User: The starting design is an antibody Fv: VH: EVQLQQSGAELVKPGASVKISCKASGYTFTDYSMNWVKQSRGKSLEWIGYIYPSSGYTNYNQRFKGKATLTVDKSSSTAYIQLNSLTSEDSAVYYCARIAEKKTGLMDYWGQGTSVTVSS VL: DIVMTQTTSSLSASLGDRVTISCRASQDIYDRVNWYQQKPDGTVKLLLYYTSKLQSGVPSRFSGSGSGTDYSLTISNLEPEDIATYYCQQNYPMPTTFGGGTKLEIK
Its target is a DUF2188 domain-containing protein from Mycobacteriaceae: MTAKWDVVVVAPFEQGIERPSDEDLQSTTIDGADEADARQMYAEKLQAAGVQRHTAVQLRCDGRIIEQWPG

Computed backbone of the complex, before any changes:
């Protein structure tokens, strides 16, 4: 079985929430076709997360966090 | 304790290639990406790229594509950088640096550096 | 690429002093600044990450602050072992980039 790679994005339900509580956050998992695809998605989401301040991103392999940001 | 031991200094002619090693110990080598950083004499640090040893996946700074090739030998816990078509502008100290656990871009342990001198 | 500027290339201070080393980014980097110490022998050590978080094993006399484009490293109660060059690093988007360094000398 090949390793499963995915990206998890944690963001507010609404763009305007400056200091969200846990209740105001949603988690979206995006499966990569392979490691290269997932890492490309991670890099793209990481750039967007930086400008939103309240967005966090995780790169995962078989459910294990390999990298996260802002971490 | 985490240690990164790099190979010794290189004095090479223009047009040659060089391969620098970085032997890791004190942690699970395959779990952490290995970065490479260039420091020209008296200048700032430049990020070259990283390799993830578990898969061999590499990501290069665009400035170093075609110049640098990153590889690993998992059985010896050793990372390598090969520099091709050397010119005097490649003269620098080269560092390997491990990414911090579960982080992006944060280099928590560094090798001692390897000096490469390209002279005609 | 994001340019990181350390305007002060060297500074001199006395033992026990407090010094502040500045770093400016060419755009907002959202607190994504790390700081590294390079000793005269070339040894490099991570000091701080995410602007102000102290790496394990680093003395608490090192601290960081800043936001937006302006960041700083403060060293309190200077000791002889603090003779080094200090680099900031932006870790916002790839490729990561470093400042030009600030050399600290203790007189």
């Amino acid at each position: 079985m090949t390793a499963k790679w995915d990206v998890v994005v944690v963001a507010p339900f609404e763009q305007g929430i400056e200091r969200p509580s846990d209740e105001d956050l949603q988690s979206t998992t995006i499966d990569g076709a392979d490691e290269a695809d997932a890492r490309q998605m991670y890099a793209e989401k990481l750039q967007a997360a930086g400008v939103q301040r309240h967005t966090a991103v995780q790169l995962r392999c078989d459910g294990r966090i390999i990298e996260q940001w802002p971490g | 304790e985490v240690q990164l031991q790099q190979s010794g200094a290189e004095l090479v002619k223009p047009g040659a290639s060089v391969k620098i090693s970085c032997k890791a110990s004190g942690y699970t080598f395959t779990d952490y990406s290995m970065n490479w950083v260039k420091q020209s004499r008296g200048k700032s640090l430049e990020w070259i790229g990283y390799i993830y040893p578990s898969s061999g996946y590499t990501n290069y700074n665009q400035r170093f594509k075609g110049k640098a090739t990153l590889t690993v030998d998992k059985s010896s816990s050793t990372a390598y950088i090969q520099l091709n078509s050397l010119t005097s502008e490649d003269s620098a100290v080269y560092y390997c640096a491990r990414i911090a656990e579960k982080k992006t871009g944060l280099m928590d342990y560094w090798g001692q550096g390897t000096s490469v001198t390209v002279s005609s | 690429d994001i340019v990181m500027t350390q305007t002060t290339s060297s500074l001199s201070a006395s033992l026990g002093d407090r010094v502040t080393i500045s770093c400016r980014a060419s755009q907002d980097i959202y607190d994504r600044v790390n700081w590294y110490q390079q000793k005269p022998d070339g040894t490099v050590k991570l000091l701080l990450y995410y602007t102000s978080k102290l790496q394990s094993g680093v003395p608490s006399r090192f601290s960081g602050s800043g936001s937006g484009t302006d960041y700083s490293l403060t060293i309190s109660n200077l000791e002889p072992e603090d003779i080094a060059t200090y680099y900031c690093q932006q870790n916002y988007p790839m490729p990561t980039t470093f400042g030009g360094g600030t050399k600290l000398e203790i007189k």
How does it sit?

Reply: All structures and outcomes here are computed predictions, not measurements. HC and LC mark the binder's heavy and light chains, each numbered sequentially.

In CDR-H2, HC Y50 and S55 hydrogen-bond to target R39 and E35 respectively, while HC Y52 and Y57 pack nearby. In CDR-H3, HC K102 pairs backbones with target strand residue Q68, and HC T104 hydrogen-bonds to target Y42 and E67. The LC covers a target helix end around G50, along with W69 and P70. Each variant is compared with the parent, the best design so far.

User: What do HC D31Q and HC S33R do together?

Reply: They come out far behind in the prediction. In the parent, HC D31 and S33 only graze target R64 and E67 respectively, and the variant cannot be placed reliably. Arginine may be too bulky here, but neither swap is tested alone.

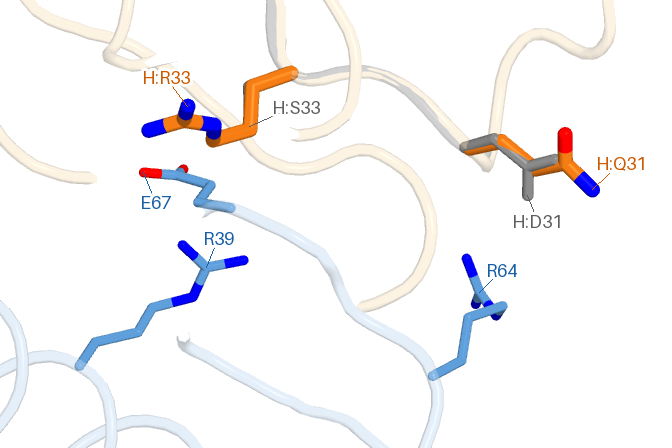
HC S33R and D31Q laid onto the parent's pose near target R39, R64 and E67, with old side chains gray, new ones orange and target residues blue. In every panel, a dashed line is a polar contact in that particular model; some don't hold up in repeat predictions, and the text doesn't count them.

User: And HC S54D, HC K103R and LC Y92F?

Reply: This variant comes out ahead and becomes the parent. Without its hydroxyl, LC 92 gives up a hydrogen bond to the target Q47 backbone but nestles against Q47, G50, V51 and W69, a patch that plausibly suits a nonpolar ring. HC R103 rests on target G71, which lysine only brushed, while HC 54 has no lasting contact either way. No single swap can take the credit.

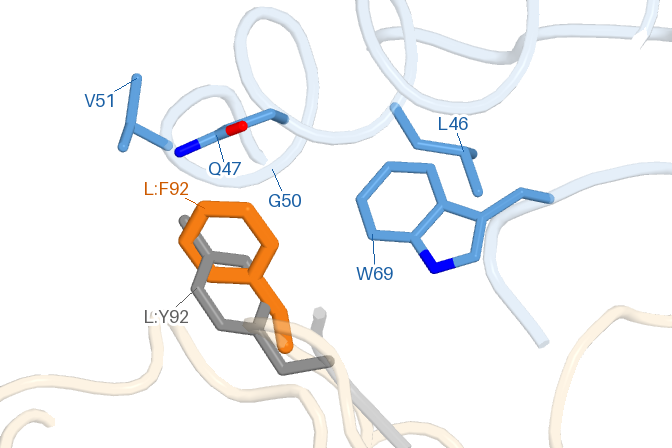
LC Y92F beside target L46, Q47, G50, V51 and W69.

User: How about LC Y50H with LC N91R?

Reply: The prediction is about level, so the parent stays. LC 50 trades a hydrogen bond to the target R53 backbone for contact with W69, which LC R91 also leans on. Meanwhile HC E101 and T104 lose backbone bonds to target Q68, so gains and losses may cancel.

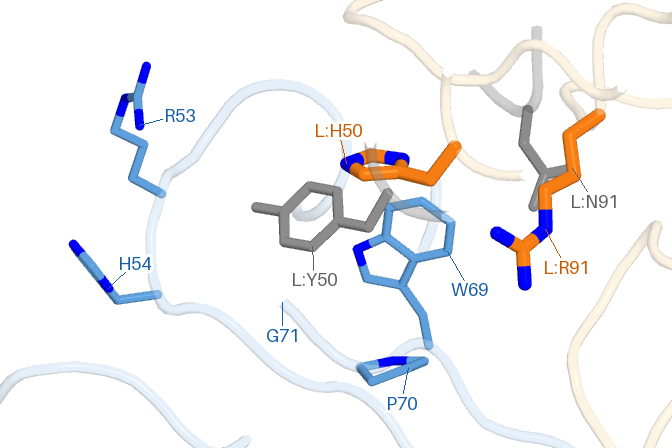
LC Y50H and N91R near target R53, W69 and G71.

User: What happens with LC Y30G and LC R32L?

Reply: They roughly tie with the parent and are not kept. Glycine removes the ring that lay against target G50 and V51. Leucine still meets target W69 but cannot make arginine's hydrogen bonds to the G50 and Q52 backbone. New contacts between LC Y50 and target P70 may compensate.

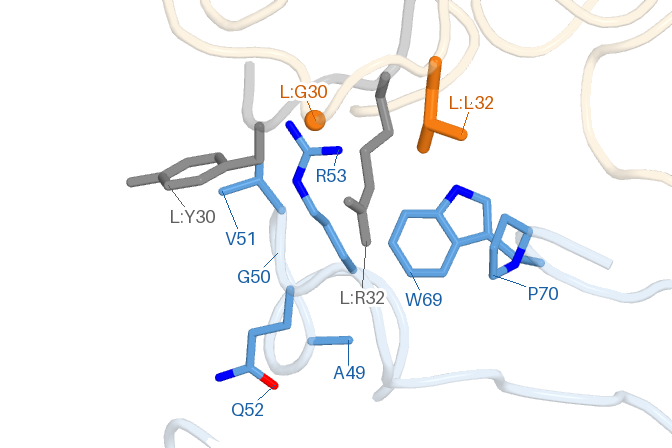
LC Y30G and R32L near target G50, V51, Q52 and W69.

User: Suppose LC R32L is paired with HC T104G instead?

Reply: That falls far behind, with no dependable placement on the target. In the parent, HC T104 hydrogen-bonds to target Y42 and E67 and pairs backbones with Q68. Glycine has no hydroxyl and may loosen the loop, on top of losing the LC arginine's bonds.

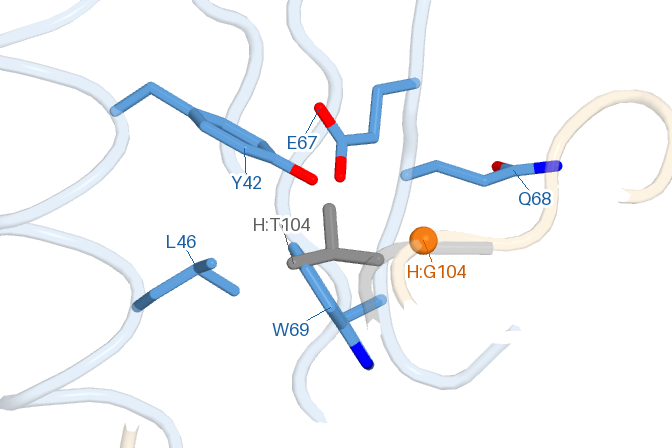
HC T104G among target Y42, L46, E67 and Q68.

User: And LC R32L alone?

Reply: It comes out behind. Contact with target W69 survives, but the bonds to the G50 and Q52 backbone go, as does a salt bridge between LC D31 and target R53. This milder loss suggests that HC T104G deepens the previous one. It also implies that LC Y30G offsets the leucine's cost, though the contacts don't establish how.

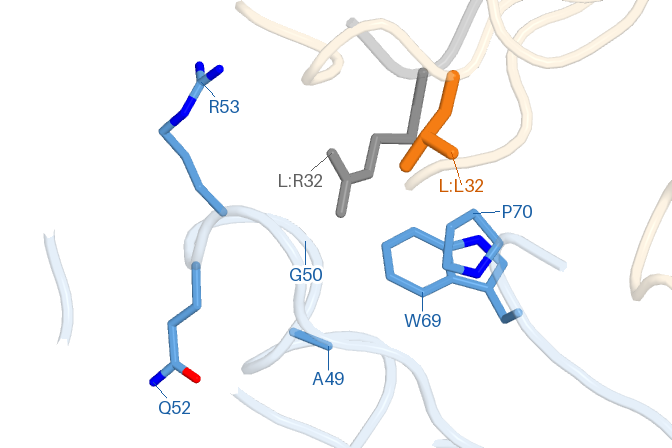
LC R32L near target G50, Q52, R53 and W69.

User: What does HC S55Q do?

Reply: It lands behind the parent. Serine hydrogen-bonds to target E35, whereas glutamine hardly meets it, and HC Y57 loses its E35 contact too. A short donor seems to fit this spacing better, even though the variant adds a salt bridge between HC D31 and target R64.

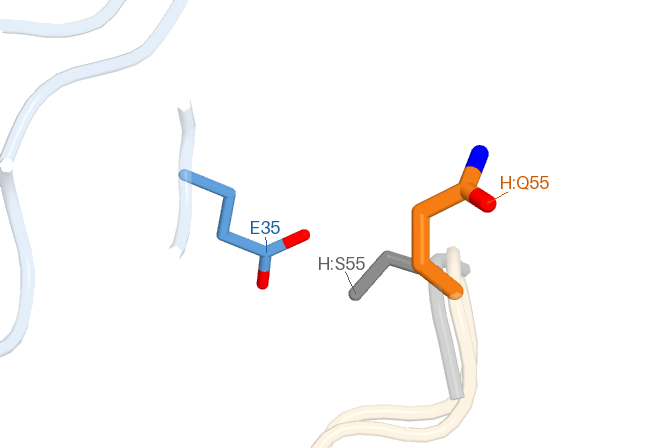
HC S55Q beside target E35.

User: How do LC R32A and LC Y49W fare?

Reply: The pair comes out ahead in the prediction, and both carry forward. Alanine keeps contact with target W69 while giving up arginine's hydrogen bonds, and the framework tryptophan only skims target P70 and G71. Elsewhere, LC Y50 settles against target P70, HC R103 against Q68 and HC Y52 against W5. The benefit may come from this broader reseating, but the swaps' roles cannot be separated.

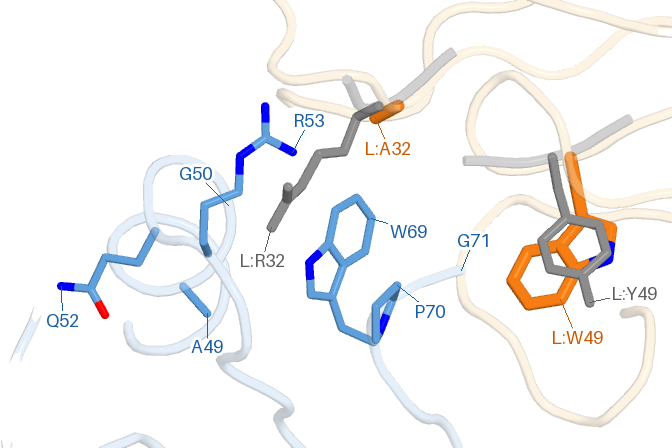
LC R32A and Y49W near target G50, W69, P70 and G71.

User: What about HC Y52K?

Reply: The prediction puts it far behind and finds no trustworthy pose. The parent's tyrosine lies against target W5 and I66. A flexible, charged lysine probably covers those nonpolar side chains poorly, and nearby target R39 may repel it.

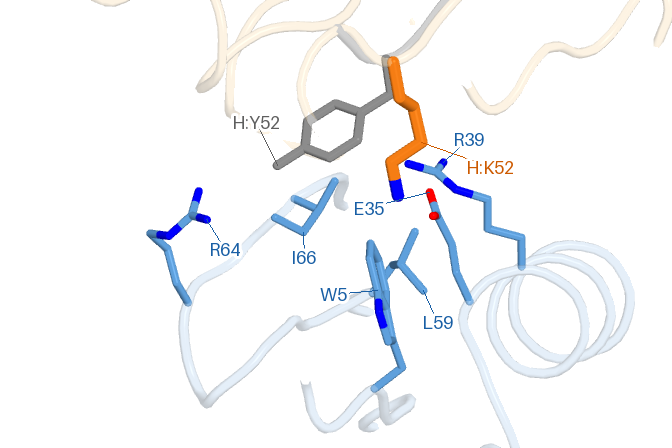
HC Y52K laid onto the parent's pose near target W5, R39 and I66.

User: And HC Y50N with LC F92H?

Reply: This variant comes out behind. The shorter asparagine loses tyrosine's hydrogen bond to target R39. Where phenylalanine spanned target L46, Q47, G50, V51 and W69, the more polar histidine retains only W69. Either loss could explain the result.

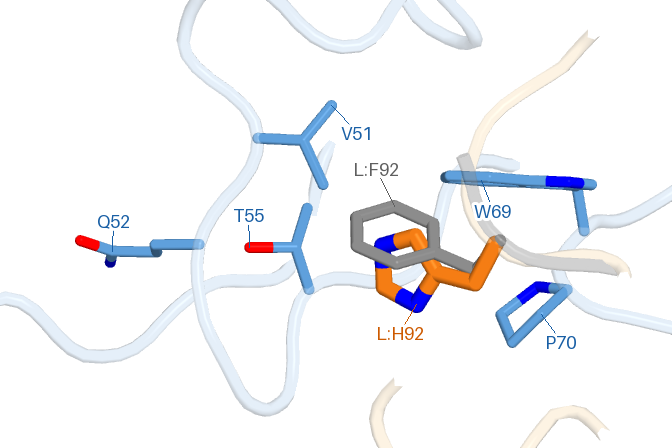
LC F92H near target V51 and W69, with the parent laid onto the new pose.

User: What comes of HC I99H and LC A32W?

Reply: They end up far behind. Histidine hydrogen-bonds to target E67, where isoleucine simply packed, and tryptophan reaches target P70 as well as W69. However, the binder shifts, separating HC Y52 from target W5 and costing HC R103 its Q68 and P70 contacts. Added bulk may unseat it, though which swap is responsible is unclear.

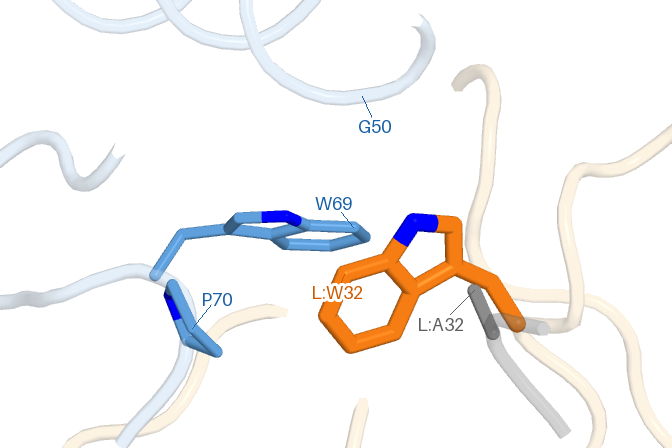
LC A32W beside target G50, W69 and P70.

User: How does HC Y57T compare?

Reply: It comes out about even, and the parent stays. The ring lay across target E35, A36 and R39; threonine keeps R39 and hydrogen-bonds to E35. A small polar group apparently can stand in for the ring here.

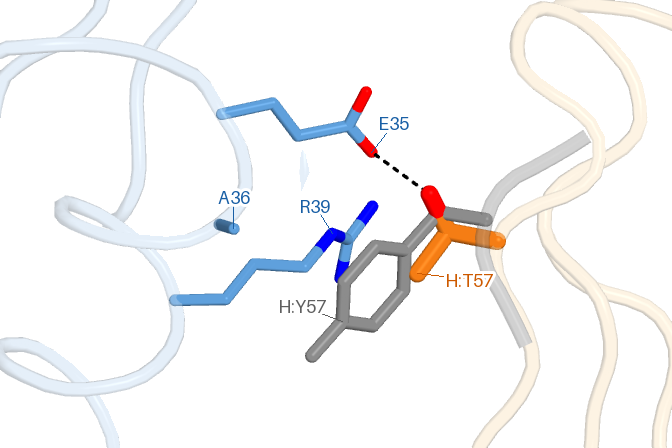
HC Y57T beside target E35, A36 and R39.

User: What about HC T104P with LC Y30G?

Reply: That combination falls behind. Proline touches target E67 and W69 but has neither a hydroxyl nor a backbone NH, and threonine's bonds to target Y42, E67 and Q68 disappear. LC G30 keeps only a faint touch on target V51. The result fits a need for HC T104's hydrogen bonds, although the LC swap may contribute.

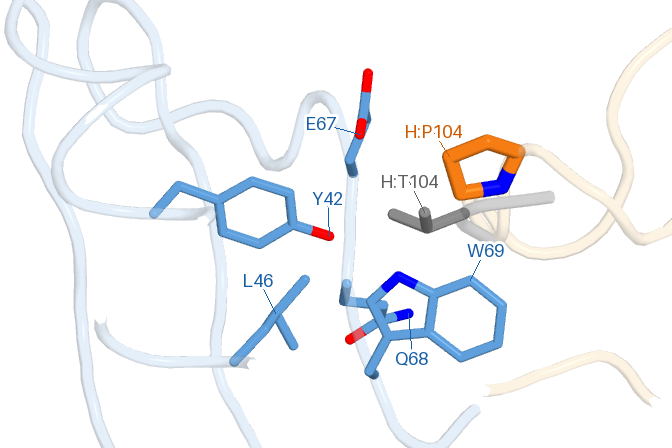
HC T104P among target Y42, E67, Q68 and W69.

User: And HC R103K?

Reply: It comes out far behind despite keeping the charge. Lysine still meets target G71 but loses arginine's contact with Q68 and its hydrogen bond to the P70 backbone. HC E101 and K102 also lose bonds to target Q68 and I65 respectively. Arginine's broad guanidinium group probably helps seat the whole loop.

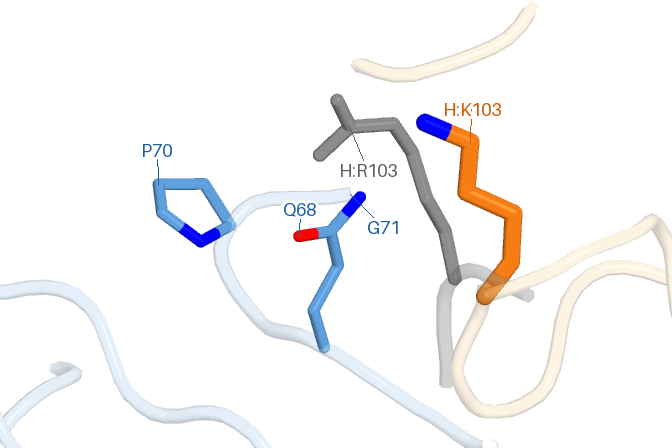
HC R103K beside target Q68, P70 and G71.

User: What do HC Y50H and LC F92H give?

Reply: The prediction places them behind the parent. HC H50 loses the bond to target R39 and merely grazes E67, while LC H92 touches target A49 and W69 in place of phenylalanine's wider patch. The binder also shifts, taking HC Y52 off target W5 and I66. Both positions again change together, so their effects remain entangled.

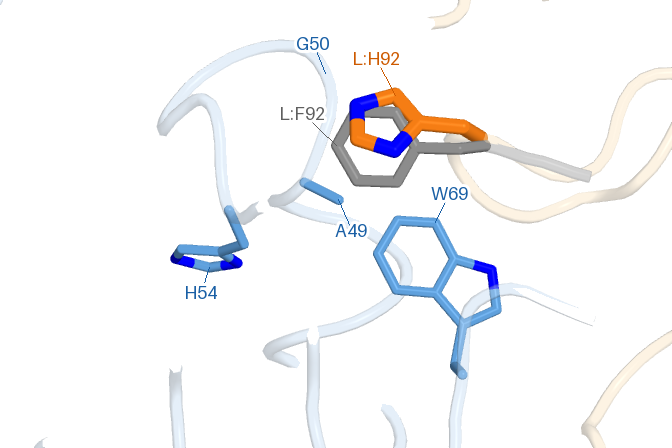
LC F92H near target A49, G50 and W69, with the parent laid onto the new pose.

User: How does HC I99M do?

Reply: It comes out ahead and is kept. Methionine lies against target E67 just as isoleucine did, but HC Y50 now packs against and hydrogen-bonds to E67, and HC K102 gains contact with target I65. HC Y52 leaves target W5, and HC Y57 leaves E35 and A36. The unbranched, flexible side chain may let its neighbors settle better, since its own contact doesn't explain the gain.

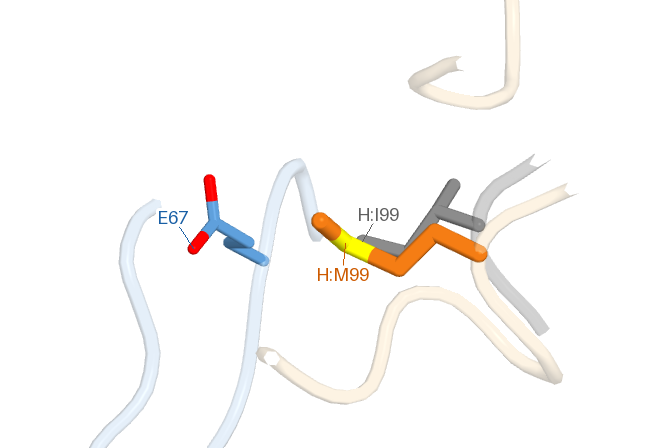
HC I99M beside target E67.

User: Which design is best overall?

Reply: The best in the prediction is this one: VH: EVQLQQSGAELVKPGASVKISCKASGYTFTDYSMNWVKQSRGKSLEWIGYIYPDSGYTNYNQRFKGKATLTVDKSSSTAYIQLNSLTSEDSAVYYCARMAEKRTGLMDYWGQGTSVTVSS VL: DIVMTQTTSSLSASLGDRVTISCRASQDIYDAVNWYQQKPDGTVKLLLWYTSKLQSGVPSRFSGSGSGTDYSLTISNLEPEDIATYYCQQNFPMPTTFGGGTKLEIK

It carries HC S54D, I99M and K103R with LC R32A, Y49W and Y92F. It comes out far ahead of the start, with a confidently modelled interface.

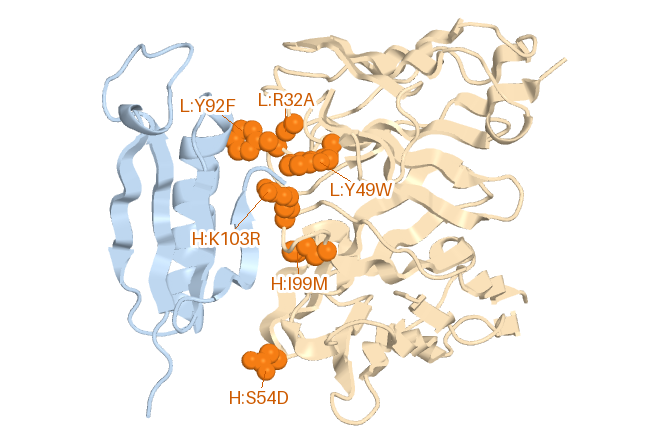
The whole final complex, with the target pale blue, the binder pale orange and side chains that differ from the start as orange spheres.

User: So what does this target want from a binder?

Reply: The predictions favor a CDR-H3 that hydrogen-bonds along the target's last strand and tail, from I65 to G71. The clearest preferences are arginine over lysine at HC 103 and methionine over isoleucine at HC 99. Threonine at HC 104 links target Y42, E67 and Q68.

In CDR-H2, they favor an aromatic ring at HC 52 against target I66 and a short donor at HC 55 for E35, while HC 57 accepts tyrosine or threonine. From combined swaps only, they also favor tyrosine at HC 50, phenylalanine at LC 92 between the target helix and W69, and alanine at LC 32 alongside tryptophan at LC 49.

For predicted binding, avoid lysine at HC 52 or 103, glutamine at HC 55 and a lone swap to leucine at LC 32. Be wary, too, of glycine or proline at HC 104, histidine at LC 92, and bulky residues at HC 33 or LC 32, all of which come out behind in combination with other swaps.